User: The target is an outer membrane beta-barrel protein from Flavobacteriaceae.

Target sequence: MTSKLKLLTTLMILFSIADTYCQNFEFGVSGGLLNGSSRVMENNASASYSDTGFYLGLYSKIQLNKKIMIIPEIDYGNLNDSSFGFLSARVGYYLNHSFYLQGGGQMTYLFDVLNDEISKTGLDLSLGIGYDITNKFNIQARYALELTNRIKEPTTDVKGKFNWLHIGLGYTF

Starting nanobody: QVQLVESGGGLVQAEGSLRLSCLVSGDMSRYPLMGWYRQAPGKQREFVARITILGGTKYADSVRGRFTISKDNSKKTLYLQMGSLQPEDTAVYYCRLFSYRDYWGQGTQVTVSS

Reply: All structures and changes in binding here are predictions, not measurements.

User: The first step combines G55K, F98P and Y103H in the binder. G55 grazes target E42, F98 rests against target V113, I118 and F162, and Y103 hydrogen-bonds to target D81. What happens?

Reply: Computed binding goes down sharply, and no reliable pose emerges. Proline may distort CDR3, but the replacements cannot be judged separately here. The starting design remains the baseline.

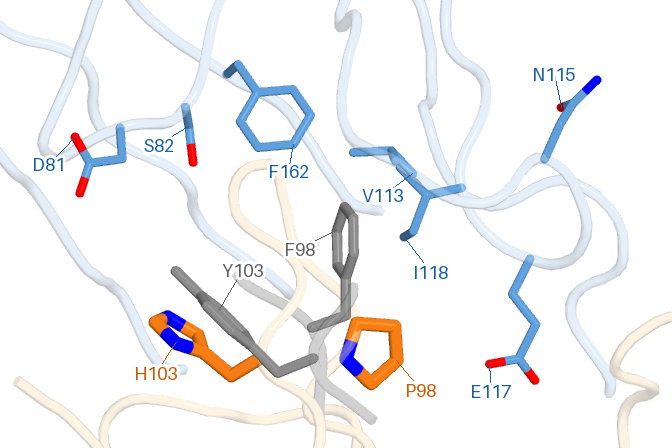
F98P and Y103H, with old side chains gray and new ones orange, near target D81, V113, I118 and F162 in blue. In every panel, a dashed line is a polar contact in that particular model; the text counts only contacts that most of the models share.

User: What about R50L in CDR2? The arginine forms a salt bridge with target E117.

Reply: It is predicted to be very damaging and is dropped. No convincing pose remains, possibly because leucine offers the acidic E117 no polar partner.

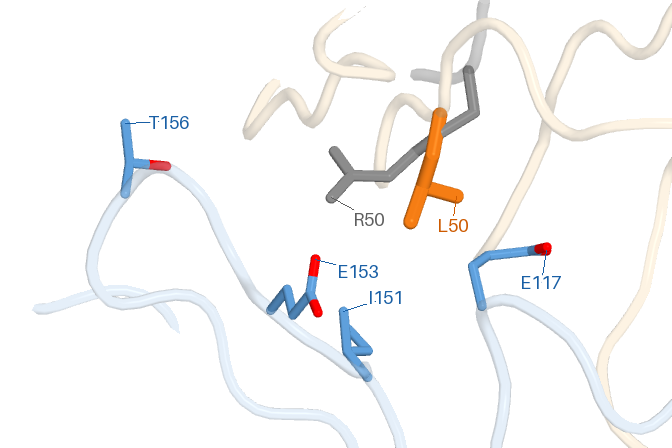
R50L near target E117, I151 and E153.

User: And K58V, where the CDR2 lysine pairs with target E153?

Reply: It underperforms in silico, so lysine stays. Valine touches target E153 and T156 but cannot form a salt bridge, suggesting that a long, positive side chain better suits this loop.

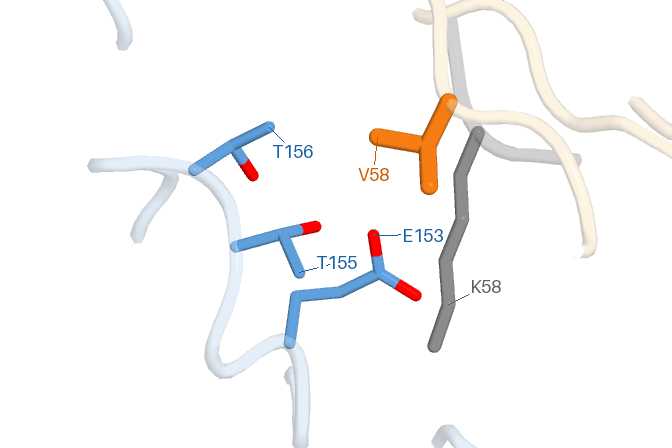
K58V beside target E153, T155 and T156.

User: How does G55K fare alone, given that the glycine only brushes target E42?

Reply: Computed binding goes down steeply, and glycine stays. The lysine finds no stable partner, while binder L54 loses target V40 and M41. Glycine may permit a CDR2 turn that positions its neighbor.

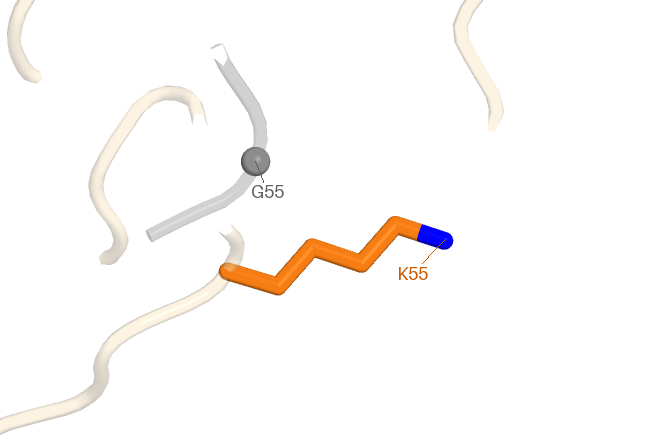
G55K, with no target residue close enough to be drawn.

User: Binder T52 in CDR2 hydrogen-bonds to target E42. What does T52F do?

Reply: It is computed to be highly unfavorable and is discarded. There is no dependable pose to inspect, but the ring removes the hydroxyl and may be too bulky.

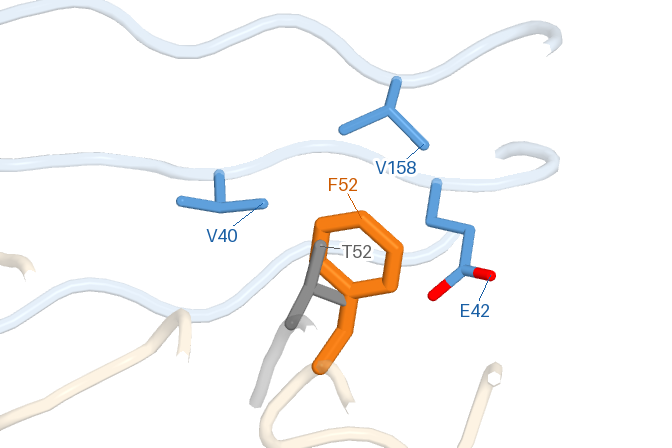
T52F near target V40, E42 and V158.

User: Next is L33P in CDR1, where leucine lies against target I118 and I151.

Reply: Computed binding goes down, so leucine stays. The pose shifts, proline meets target V40, and binder L54 loses target V40 and M41. Leucine's nonpolar reach probably helps hold the binder in register.

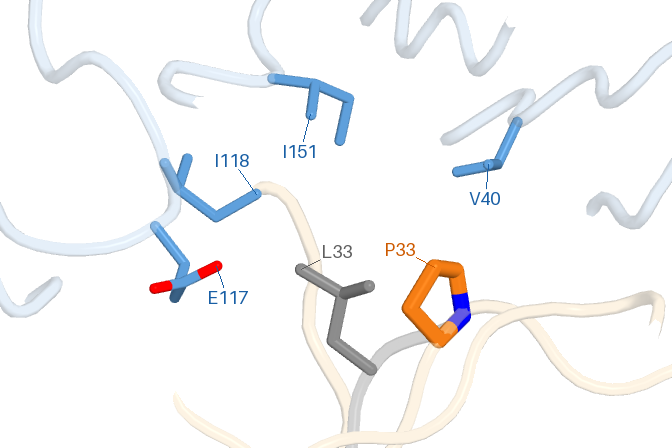
L33P with target V40, I118 and I151.

User: What about D102A? This CDR3 aspartate hydrogen-bonds to the backbone of target L114 and N115.

Reply: It underperforms badly in silico, with no trustworthy pose, and is dropped. Alanine's side chain cannot accept those hydrogen bonds, which likely fasten CDR3 to the target loop.

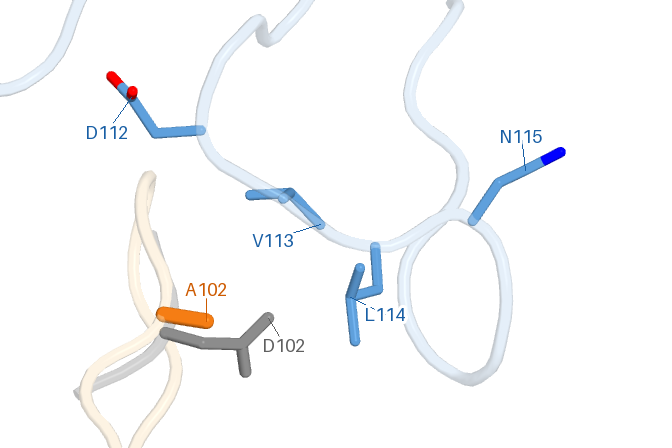
D102A beside target D112, V113, L114 and N115.

User: Binder P32 in CDR1 touches target V40. How does P32N do?

Reply: Computed binding goes up, making this the new baseline. Asparagine keeps the V40 contact and adds a hydrogen bond to target S38, which plausibly explains the gain, although binder K58 loses its salt bridge.

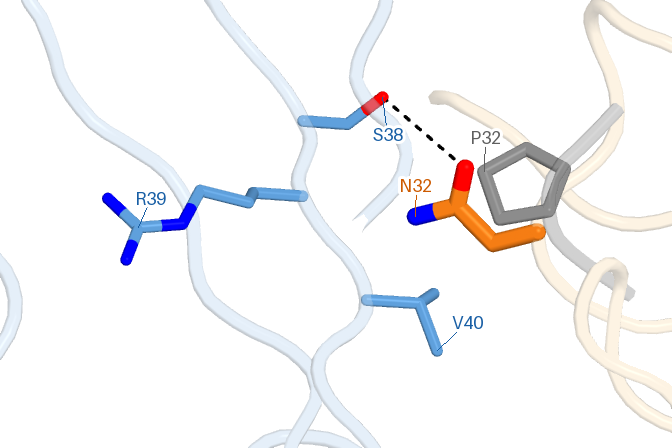
P32N with target S38, R39 and V40.

User: Now come G56S, F98I and Y100F together. G56's backbone bonds to target E42, and F98 touches target L110, V113, I118 and F162. Y100 lies against target residues including L79, F84 and F162, and hydrogen-bonds to the target backbone at G36, Y49 and D51.

Reply: The combination is predicted to be advantageous, and all three enter the baseline. S56 only skims the target, while I98 keeps target I118. F100 gives up the hydrogen bonds but sits among target G36, S37, S38, Y49, L79, F84, F162 and W164. This largely nonpolar strand surface may suit a plain ring, though no single replacement can take the credit. Binder K58 also regains its salt bridge.

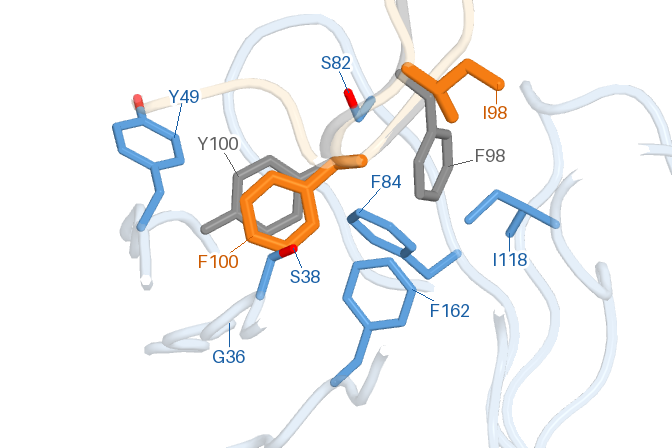
Y100F and F98I among target Y49, F84, I118 and F162.

User: What of S99Q in CDR3? The serine scarcely reaches target F162.

Reply: Computed binding is essentially unchanged, so serine stays. Glutamine reaches target Y49, a contact that apparently adds little.

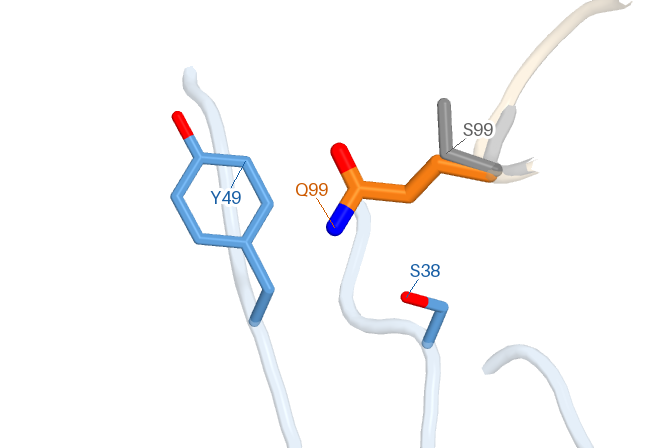
S99Q near target S38 and Y49.

User: And K58R, with the lysine salt-bridged to target E153?

Reply: It is predicted to be tolerated, without a gain, and is not kept. Arginine pairs with both target E117 and E153. Set beside valine, this suggests that either long, positive side chain serves.

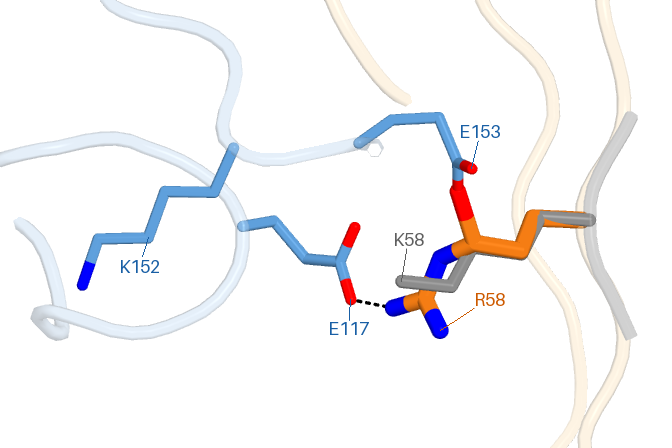
K58R with target E117, K152 and E153.

User: The next step joins S56K, F100Q and Y103L. S56 grazes target E42, T156 and V158, F100 occupies the aromatic patch, and Y103 bonds to target D81.

Reply: This is computed to be strongly unfavorable, and the baseline stands. K56 touches target E42 and V158, but Q100 retains only target F84 and F162. L103 has no lasting contact, and binder R101 also loses target D81. Removing the CDR3 rings is a likely cause, though the effects are not separated.

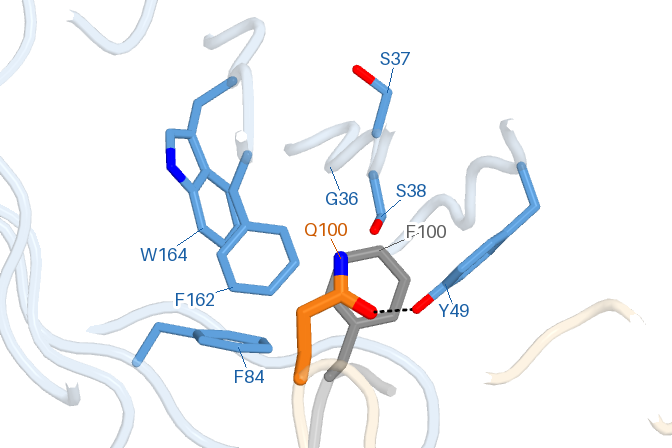
F100Q amid target Y49, F84, F162 and W164.

User: What does R50Y do? In this baseline, the arginine only lightly touches target E117.

Reply: Computed binding holds about level, and arginine stays. Tyrosine rests against E117, and binder framework residue Y37 gains a hydrogen bond to target D116, while binder K58 loses target E153. Charge thus seems dispensable at position 50. A large side chain with a polar end may supply what leucine lacks, although R50L comes from a different baseline.

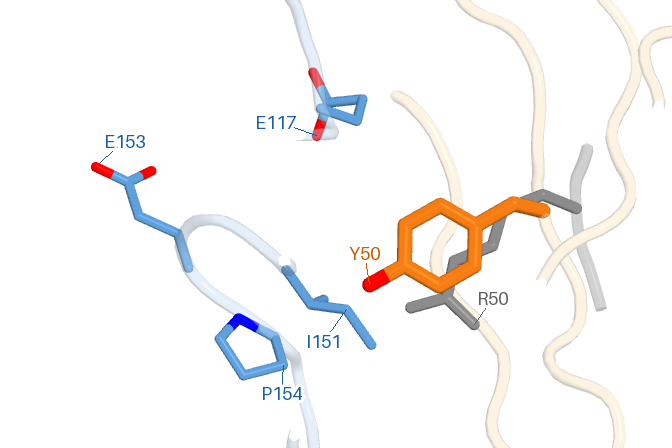
R50Y near target E117, I151 and E153.

User: What if F100Y restores the tyrosine, where phenylalanine contacts the patch around target F84, F162 and W164?

Reply: The two perform about equally in silico, so phenylalanine remains. Tyrosine bonds to the backbone of target G36 and D51 and keeps much of the packing. The ring seems to matter more than the hydroxyl, so Y100F alone probably does not explain the earlier gain.

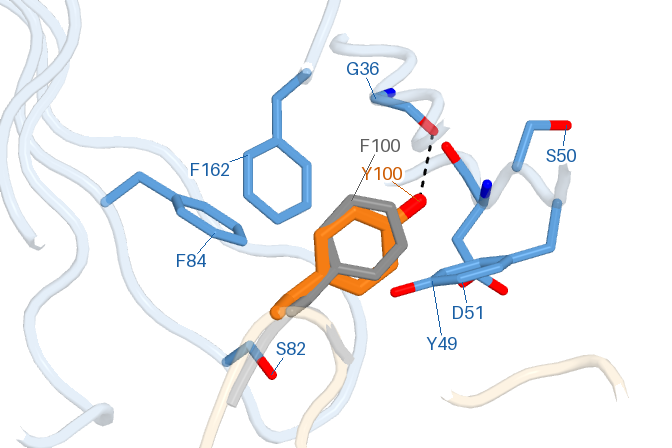
F100Y with target G36, D51, F84 and F162.

User: And L54F? This CDR2 leucine spans target V40, M41, E42, A45, S46 and A47.

Reply: The replacement is predicted to be tolerated but no better, and leucine stays. Phenylalanine covers the same residues except M41, so either large hydrophobic side chain appears adequate.

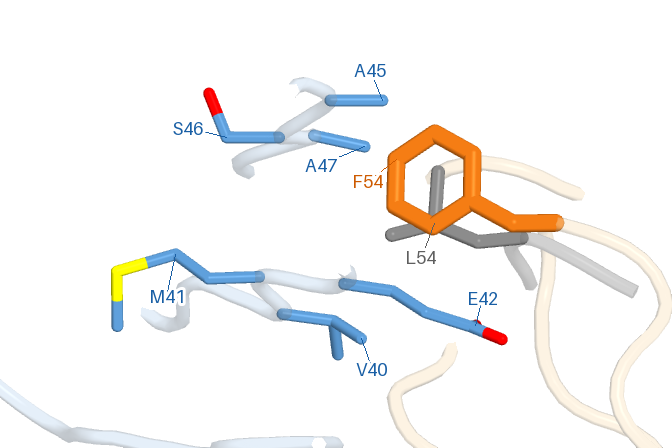
L54F against target V40, E42, A45 and A47.

User: How about N32F, L54A and I98F together? N32 contacts target S38 and V40, L54 covers that same strand surface, and I98 touches target I118.

Reply: Computed binding goes down, and none is carried forward. F32 reaches target S38, R39, V40, G160 and F162, and F98 recovers its earlier contacts, but A54 touches only target E42. Lost coverage at position 54 may outweigh the added packing, or the new rings may crowd each other.

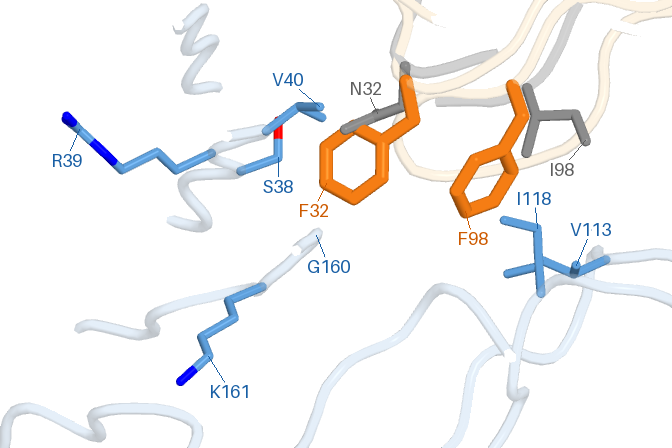
N32F and I98F near target S38, V40, V113 and I118.

User: What about N32I? The asparagine hydrogen-bonds to target S38 and touches target V40.

Reply: It outperforms the baseline in silico and is kept. Isoleucine loses the hydrogen bond but nestles against target S38, V40, I151 and F162, and binder Y37 and R50 gain hydrogen bonds to target loops. Filling this mostly nonpolar space seems worth more than the polar contact.

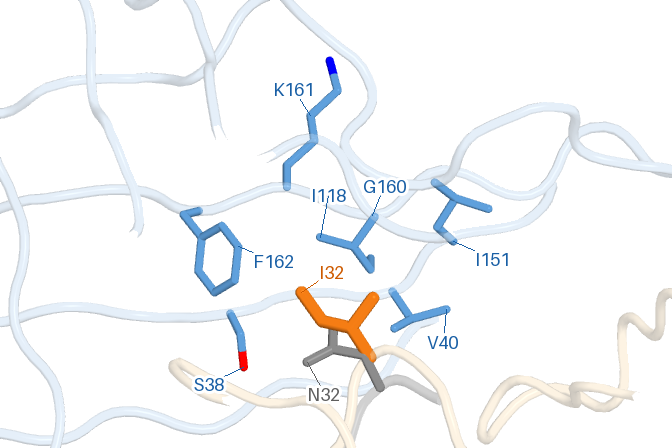
N32I among target S38, V40, I151 and F162.

User: Which design is best overall?

Reply: The one carrying P32I, G56S, F98I and Y100F, whose computed binding is far above the starting design's and whose interface is modelled with confidence.

Final sequence: QVQLVESGGGLVQAEGSLRLSCLVSGDMSRYILMGWYRQAPGKQREFVARITILGSTKYADSVRGRFTISKDNSKKTLYLQMGSLQPEDTAVYYCRLISFRDYWGQGTQVTVSS

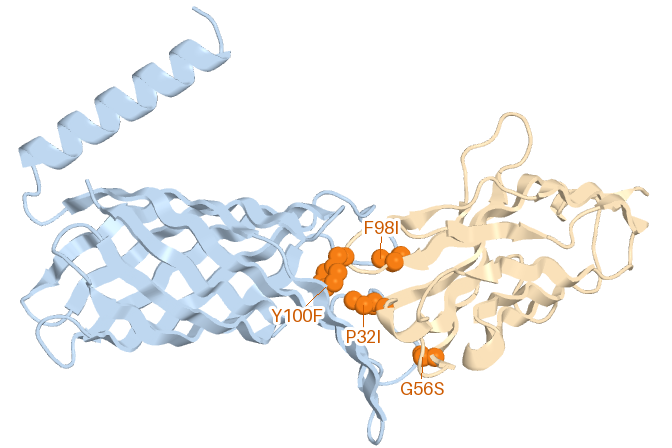
The final complex, with the target pale blue, the binder pale orange and side chains that differ from the start as orange spheres.

User: What does this target want from a binder?

Reply: The predictions favor hydrophobic cover on the target's strands: an aromatic ring at binder position 100 near target F84 and F162, isoleucine at 32 beside target V40, and leucine or phenylalanine at 54. Binder L33 and I98 extend that packing to target I118.

For the acidic target loops, they favor polar partners: arginine or tyrosine at binder position 50, and lysine or arginine at 58. Binder D102 holds the target backbone at L114, and binder R101 and Y103 meet target D81, though neither of those two is tested alone.

They favor keeping binder T52 and G55, and argue against proline at 33, leucine at 50, phenylalanine at 52, lysine at 55, valine at 58 and alanine at 102. Proline at 98, alanine at 54 and glutamine at 100 also look risky, but that evidence comes only from combined replacements.